Side-chain swaps in a nanobody against a Microbacteriaceae methyltransferase

The target is methylated-DNA--protein-cysteine methyltransferase from Microbacteriaceae.

Target sequence: MNALIETLDTPDGPLVVVADEGQNVLAAGWTSDVSAVIARIHPALRPDSVREASLDASAAARAYYAGDIGAIDIVPVRQHGTVLQLKGWETLRRISPGTPLTYTEFAAAFGSPAAVRAAASVCSRNAPALFVPCHRVLRGDGTLGGFAWGVPVKASLLARERG

Starting nanobody, numbered sequentially along the chain: QVQLQESGGGLVQPGGSLRLSCAASGSIIKIFAMGWYRQAPGKQREQVATILGDGDTVYADSVKGRFTISRDNAKNTVYLQMNSLKPEDTAVYYCNALVEIEPFEEEDSWGQGTQVTVSS

Structure prediction before any mutation:
Amino acid sequence: MNALIETLDTPDGPLVVVADEGQNVLAAGWTSDVSAVIARIHPALRPDSVREASLDASAAARAYYAGDIGAIDIVPVRQHGTVLQLKGWETLRRISPGTPLTYTEFAAAFGSPAAVRAAASVCSRNAPALFVPCHRVLRGDGTLGGFAWGVPVKASLLARERG
Amino acid sequence: QVQLQESGGGLVQPGGSLRLSCAASGSIIKIFAMGWYRQAPGKQREQVATILGDGDTVYADSVKGRFTISRDNAKNTVYLQMNSLKPEDTAVYYCNALVEIEPFEEEDSWGQGTQVTVSS
């Protein structure tokens, strides 16, 4: 498939956004290395070629950084994974800004104790960062845990969402 | 494939302690979660304790304060320290690991189980 790409400057550094031709976000990450962002896309959805374009998702990301925290909520995303991963990514989008969940709370939102294992995979494999807000899941003690694009970025996003 | 080798089960009196260990071997790129489940006769397998890739831990309510899960990252080994054991802890304990074995390929692996029996 062919994909569209845009890089925008943010207070957290450059943000690369990759979308399909229907403007569904395939991946996003805070880096200047486009290849690193494309590598996050599951092989079943990985584009054969990319071209630079203005993206609806990039406009939403600019609005988010300008203080419209909810601007990212309606941006369509497209991911490939197991049934439980798809459920987990959908559940991530329901976590309200400013009210992050622990891994245990996030697992409970799936409705199953088995989801605690999937919660780790869901967060680690999340390709469209920001738009699918895996940064809103914390360790049980309230500390940040990991983030694919760095703990400083995770901390910044959470601080913005706190208001 | 990933292989899980469990040890440390046995017979113990009420109030006693046991330490289970589980070593994961094979081609592992990333560990998303490792932990312990248990199954008593006639019951469903239930989660006991899980340690996530970032080190966070999750416990069943029935074992909180009595069991501690820990991990030695250098050995891909998790331990379950079980204190203040009760007869209701009697079960076969299964190690579980959710891991990435190839890029974008996950394996949900289970050990063969180790018997824990708590009786006088």
């Amino acid at each position: 498939m062919n994909a569209l790409i845009e890089t925008l400057d943010t207070p957290d550094g450059p943000l690369v956004v990759v979308a399909d031709e229907g403007q569904n976000v395939l991946a996003a990450g805070w880096t200047s290395d486009v290849s690193a962002v494309i590598a996050r896309i599951h092989p079943a959805l990985r584009p054969d070629s990319v071209r630079e374009a203005s993206l609806d998702a990039s406009a939403a990301a600019r609005a988010y950084y300008a203080g419209d925290i909810g601007a990212i909520d309606i941006v369509p995303v497209r991911q490939h994974g197991t049934v439980l991963q798809l459920k987990g990514w959908e559940t991530l989008r329901r976590i309200s800004p400013g009210t992050p969940l622990t891994y245990t709370e996030f697992a409970a939102a799936f409705g199953s104790p088995a989801a605690v294992r999937a919660a780790a995979s869901v967060c680690s494999r999340n390709a469209p960062a920001l738009f699918v807000p895996c940064h809103r899941v914390l360790r049980g003690d309230g500390t940040l845990g990991g983030f694919a694009w760095g703990v400083p970025v995770k901390a910044s996003l959470l601080a913005r969402e706190r208001g | 494939q990933v292989q899980l080798q469990e040890s440390g089960g046995g017979l113990v009196q009420p109030g006693g302690s046991l330490r289970l260990s589980c070593a994961a071997s094979g081609s592992i790129i990333k560990i998303f979660a490792m932990g312990w489940y248990r199954q008593a006769p006639g019951k469903q397998r239930e989660q006991v304790a899980t340690i996530l890739g970032d080190g966070d831990t999750v416990y069943a309510d029935s074992v909180k304060g009595r069991f501690t899960i820990s991990r030695d990252n250098a050995k891909n080994t998790v331990y379950l320290q079980m204190n203040s054991l009760k007869p209701e802890d009697t079960a076969v304990y299964y190690c579980n690991a959710l891991v990435e074995i190839e890029p974008f390929e996950e394996e949900d692996s289970w050990g063969q189980g180790t018997q824990v029996t708590v009786s006088s």

Every structure and binding outcome described here comes from computation, not from experiment.

The first trial makes the swap N96→Y in CDR3 of the starting nanobody, the initial template, and is computed to be strongly unfavorable. Binder N96 lies against target R117 and hydrogen-bonds to it, whereas the tyrosine variant cannot be placed reliably on the target. The ring may be too bulky for a site that suits a small amide.

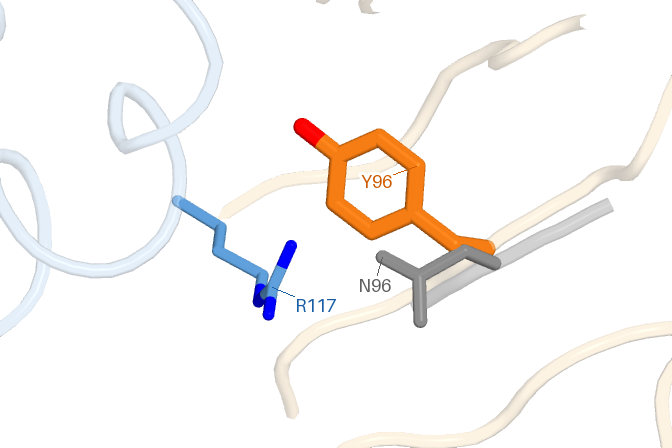
N96→Y beside target R117, with the old side chain in gray, the new one in orange and target residues in blue. In every panel, a dashed line is a polar contact in that particular model; the text counts only contacts that most of the models share.

The swap I101→P, also in CDR3, is predicted to be beneficial. Neither residue keeps a steady contact with the target, so the contacts do not explain the gain. Proline restricts the backbone and may help hold the loop in a useful shape. This variant becomes the template.

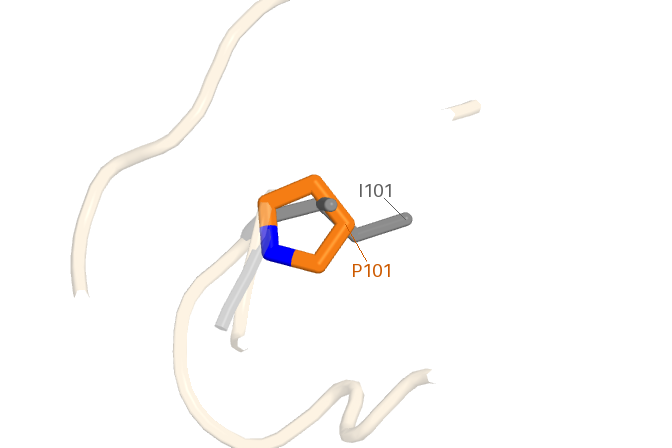
I101→P, with no target residue near enough to be drawn.

With K30→R in CDR1, computed binding goes down sharply. The lysine donates a hydrogen bond to target S124, while the arginine variant has no dependable binding mode. Since the positive charge is preserved, the broader guanidinium group is a possible cause.

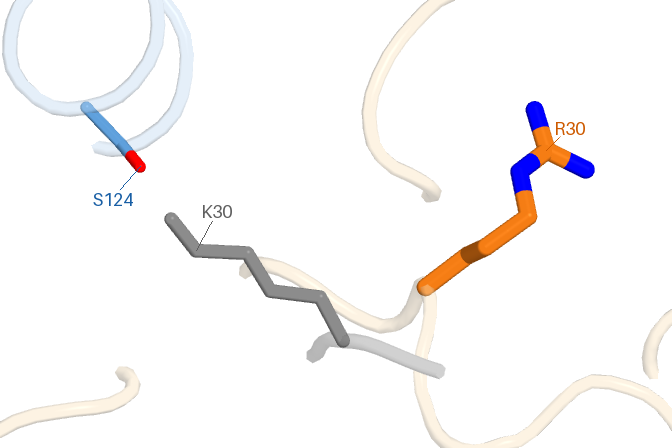
K30→R near target S124, with the variant laid onto the earlier design's pose.

The CDR2 swap V58→I is predicted to destabilize the complex considerably. Both side chains rest on target V116, but elsewhere binder Y37 loses its packing against target R117, and binder F104 loses its packing against target R125. The cost may come from these indirect changes in this template rather than from the local hydrophobic pairing.

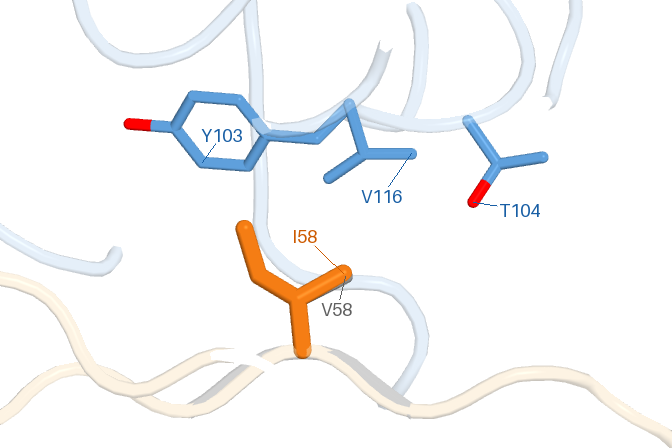
V58→I with target Y103, T104 and V116, the old binder laid onto the new pose.

The next trial combines I31→Y/D56→E/L98→F/F104→W and is computed to be highly unfavorable. The nanobody shifts on the target. Binder W104 meets target W149, abandoning the R40–P43 stretch and R125 that the phenylalanine covered, and binder E56 trades target R139 and G140 for T104. Binder F98 reaches target A120 as well as R117, while Y31, like the isoleucine before it, has no steady partner. Binder F32 and D54 find new contacts, but K30 and F32 both let go of target S124. No single swap can be assigned the loss.

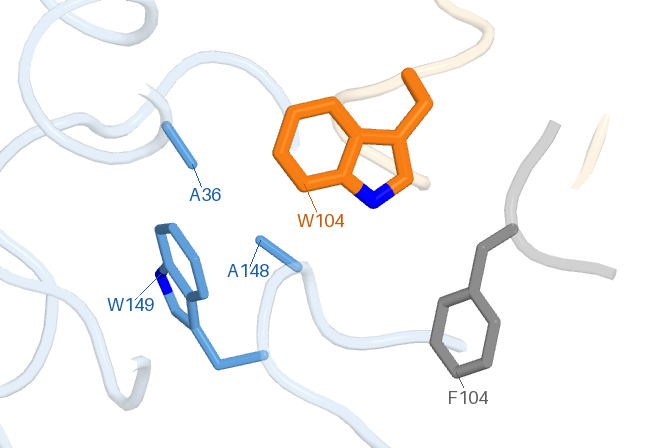
F104→W with target A36, A148 and W149, the old binder laid onto the new pose.

Computed binding drops steeply for F32→K/T50→V/D54→I/N96→Q, and no reliable pose emerges. In the template, binder F32 lies across target A120, S121, S124 and R125, and binder T50 touches target V116. The backbone of binder D54 hydrogen-bonds to target R139, and binder N96 engages target R117. Putting a lysine in place of a ring next to an arginine could sacrifice packing and add repulsion, although the swaps cannot be separated.

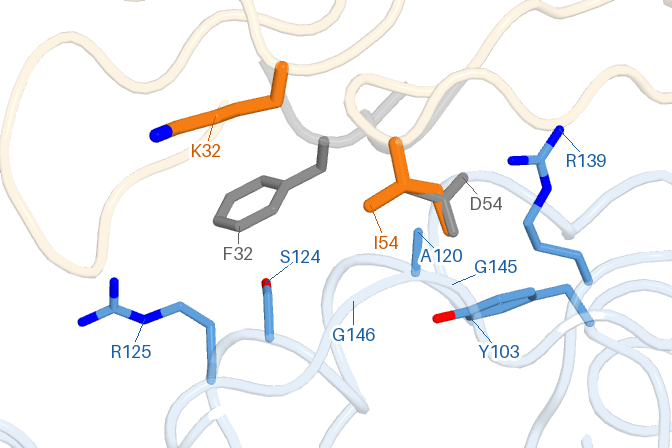
D54→I and F32→K among target residues including Y103, S124, R125 and R139.

On its own, F104→M in CDR3 is predicted to be strongly deleterious. The phenylalanine sits against target R40, I41, H42, P43 and R125, and with methionine the model no longer settles on a complex. Hydrophobicity alone appears insufficient here, perhaps because a flexible chain cannot cover the surface that a flat ring does.

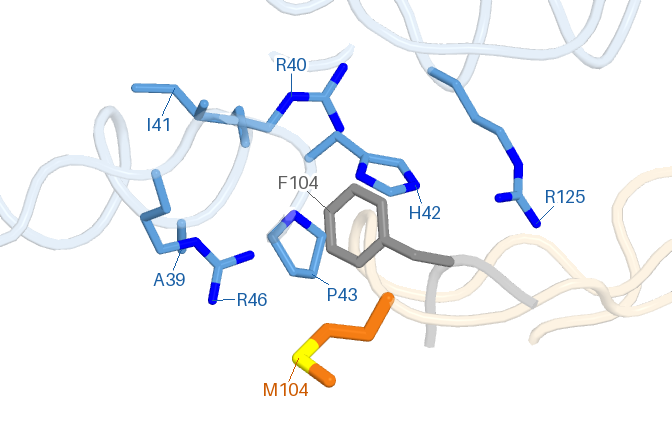
F104→M beside the target's A39–P43 stretch, R46 and R125.

The set K30→T/A33→E/F104→Y/D108→E is predicted to destabilize the complex severely. The variant has no trustworthy pose, so only the old contacts can be read. Binder K30 bonds to target S124, and binder F104 covers target R40–P43 and R125. Binder A33 and D108 both meet target R117, the latter through a salt bridge. Longer acidic side chains might crowd that arginine despite their complementary charge, but this trial does not isolate the effect.

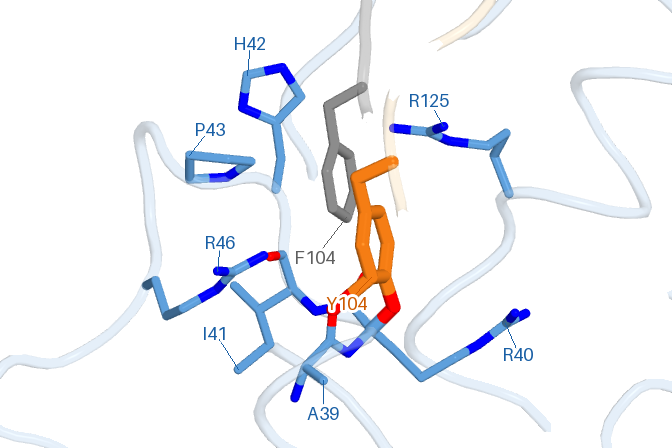
F104→Y with target A39–P43, R46 and R125.

For G53→D/T57→L/V58→I/E102→R, computed binding goes up. Binder D53 now grazes target A120 and S124, I58 keeps the valine's contact with target V116, and positions 57 and 102 remain without steady partners. Binder D54 gains packing against target Y103 and G145, and binder D56 against target Y103, although binder F104 slips off target R125. A closer seating of CDR2 may account for the gain, which belongs to the group as a whole. V58→I was costly alone, so its effect seems to depend on the accompanying swaps. All four are carried into the template.

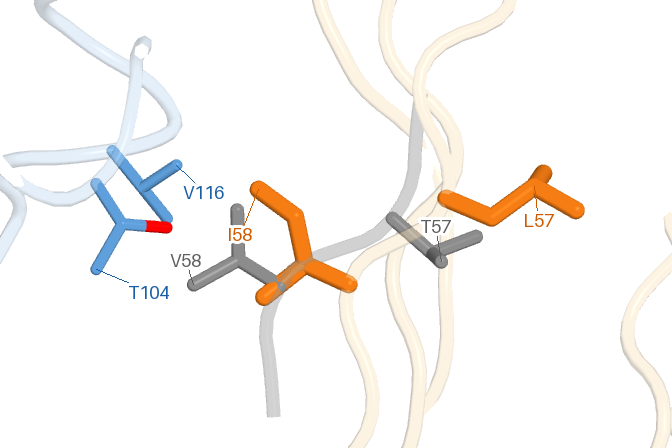
V58→I and T57→L near target T104 and V116.

Tried singly, F104→Y is computed to be unfavorable. The tyrosine forms a hydrogen bond to the backbone of target A39 and stays against target P43, but gives up packing with target R40, I41 and H42. The new polar contact apparently does not repay the lost surface.

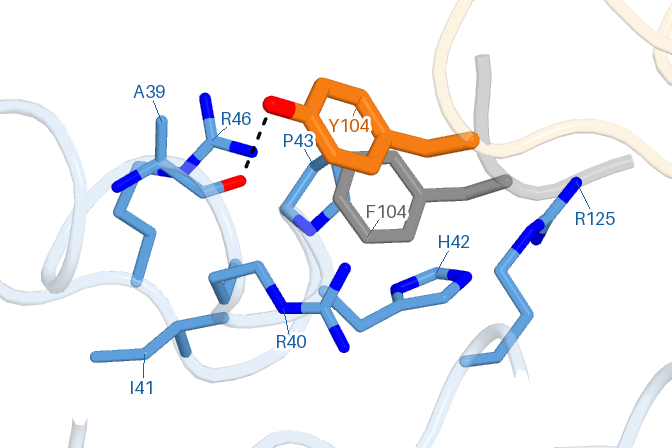
F104→Y next to the target's A39–P43 segment, R46 and R125.

The combination F32→W/D54→K/G55→K/D56→F is predicted to be very deleterious, and it leaves the binding mode unresolved. In the template, binder F32 rests on target S121, S124 and R125. Binder D54 and D56 lie against target Y103 and hydrogen-bond to target R139 and G140, respectively, while binder G55 only brushes target R139. Removing both acids and adding lysines near that arginine plausibly creates repulsion, and the larger rings may contribute too.

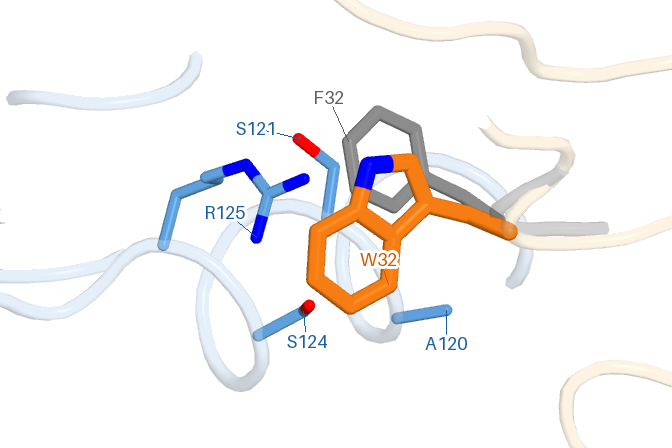
F32→W with target A120, S121, S124 and R125, the variant laid onto the earlier design's pose.

With F32→Y/D53→H/I58→L/F104→Y, computed binding falls a long way. Both new tyrosines hydrogen-bond to target R125, and binder Y104 also bonds to the backbone of target A39 while losing the packing against target R40 and I41. Binder H53 and Y32 rest against target A120, and binder L58 retains target V116. The contacts do not explain so large a loss, but they show that added hydrogen bonds need not improve a design.

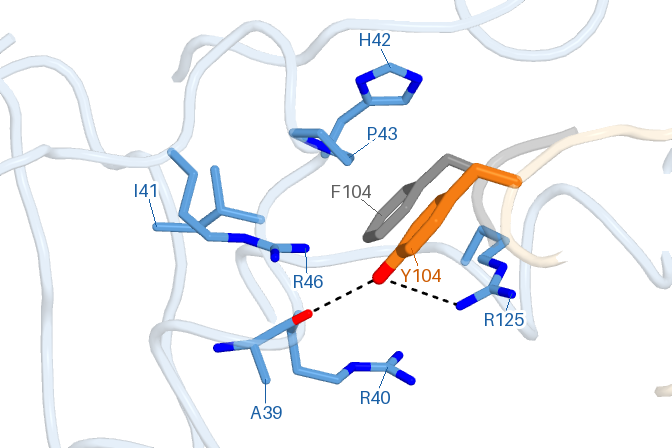
F104→Y shown with target A39–P43, R46 and R125.

The CDR3 swap L98→Q is computed to be markedly unfavorable. The leucine lies against target R117, and the glutamine variant yields no credible placement. An arginine offers a hydrocarbon stem as well as a charged tip, and a polar amide is probably a poor substitute for leucine against it.

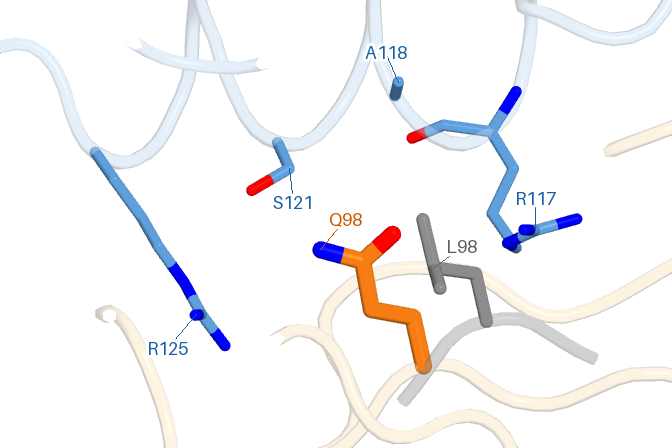
L98→Q with target R117, A118, S121 and R125.

In CDR1, I29→T is predicted to stabilize the complex. Neither side chain has a lasting contact with the target, but binder F104 regains its packing against target R125. The benefit is presumably indirect, and the contacts do not show how it arises. The template takes on T29.

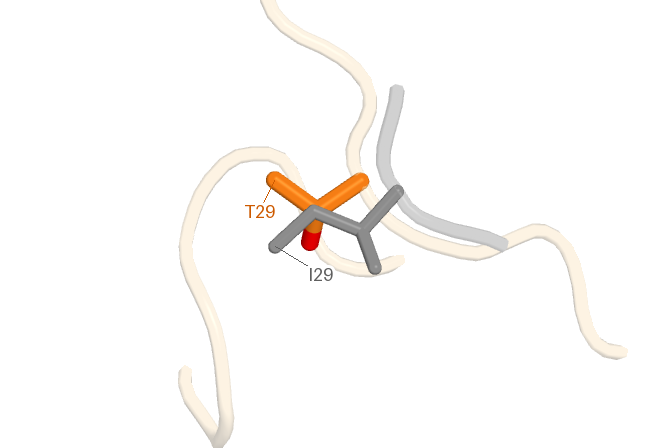
I29→T, with no target residue within drawing distance.

The trial of D54→N/G55→S/L98→F/P103→I is predicted to be heavily deleterious. The pose moves, and binder N54 keeps none of the aspartate's contacts with target Y103, R139 and G145. The light touches of binder G55 on target R139 and of binder P103 on target R125 also disappear. Binder F98 still meets target R117, but binder N96 loses that arginine and binder D56 leaves target Y103. Both the CDR2 turn and the hold on target R117 seem to loosen, with no one swap identifiable as the cause.

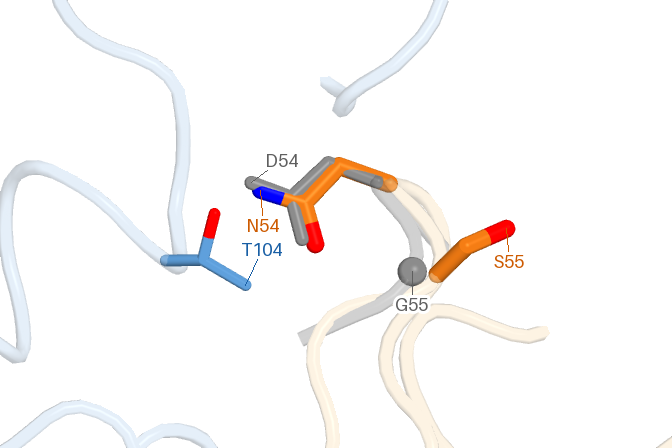
D54→N and G55→S near target T104, the old binder laid onto the new pose.

Computed binding goes down substantially with F104→L. The leucine retains target H42 and P43 but no longer reaches target I41 or R125, and a new hydrogen bond from the backbone of binder E105 to target R125 does not compensate. Together with the methionine and tyrosine results, this suggests a site suited to a flat, unsubstituted ring.

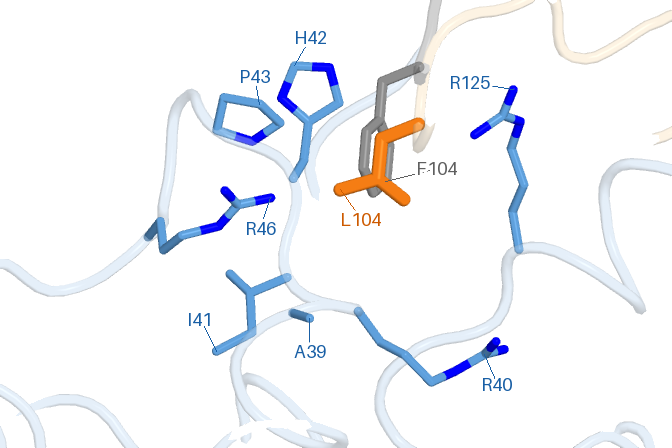
F104→L beside target A39–P43, R46 and R125.

Taken alone, D56→E in CDR2 is predicted to be neutral. Like the aspartate, the glutamate lies against target Y103 and R139 and hydrogen-bonds to the backbone of target G140. The site seems to accommodate an extra methylene with the carboxylate preserved. The template keeps D56.

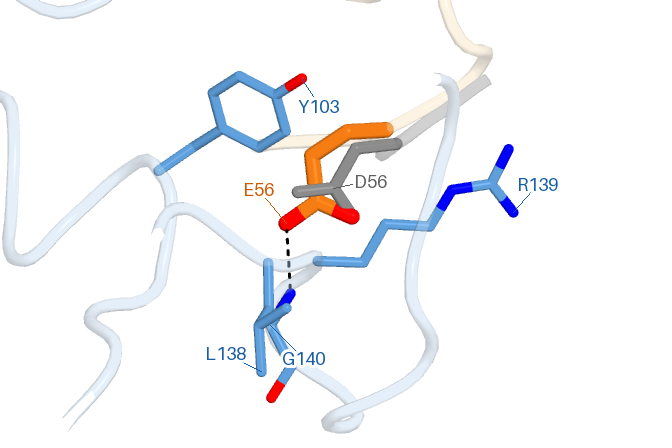
D56→E with target Y103, L138, R139 and G140.

The best design overall carries I29→T/G53→D/T57→L/V58→I/I101→P/E102→R. It has a confidently modelled interface and is predicted to bind far better than the starting nanobody.

Final sequence: QVQLQESGGGLVQPGGSLRLSCAASGSITKIFAMGWYRQAPGKQREQVATILDDGDLIYADSVKGRFTISRDNAKNTVYLQMNSLKPEDTAVYYCNALVEPRPFEEEDSWGQGTQVTVSS

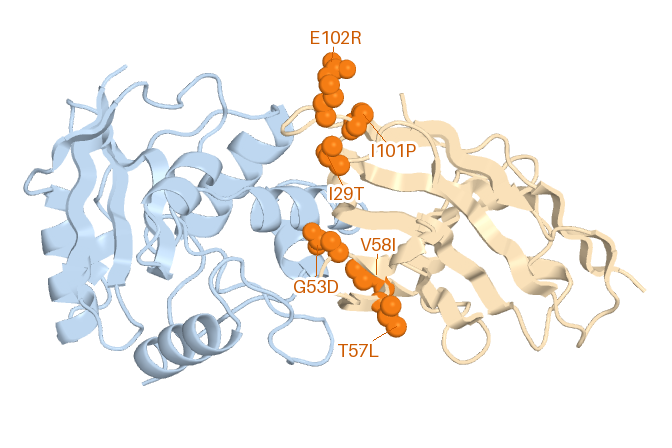
The whole final complex, with the target in pale blue, the binder in pale orange and side chains that differ from the start as orange spheres.

The predictions favor a binder that surrounds target R117 with mixed chemistry: small A33 and aliphatic L98 for packing, Y37 and compact N96 for hydrogen bonds, and acidic D108 for a salt bridge. Target R125 pairs with acidic binder E100 and is flanked by binder F32, which also covers target A120, S121 and S124, and by binder F104, which extends to target I41–P43. Binder E106 adds a hydrogen bond to target S121. Around target Y103, R139 and G140, the favored CDR2 turn has aspartate at 54 and either acid at 56, although position 54 is varied only in combinations. Aliphatic binder L52 and I58 cover target Y103, A120 and V116.

The same predictions argue against tyrosine at binder position 96, glutamine at 98, arginine at 30, isoleucine at 58 without its companion swaps, and methionine, leucine or tyrosine at 104. The computed gains come from keeping the main contact residues and changing positions that mostly have little or no direct contact with the target.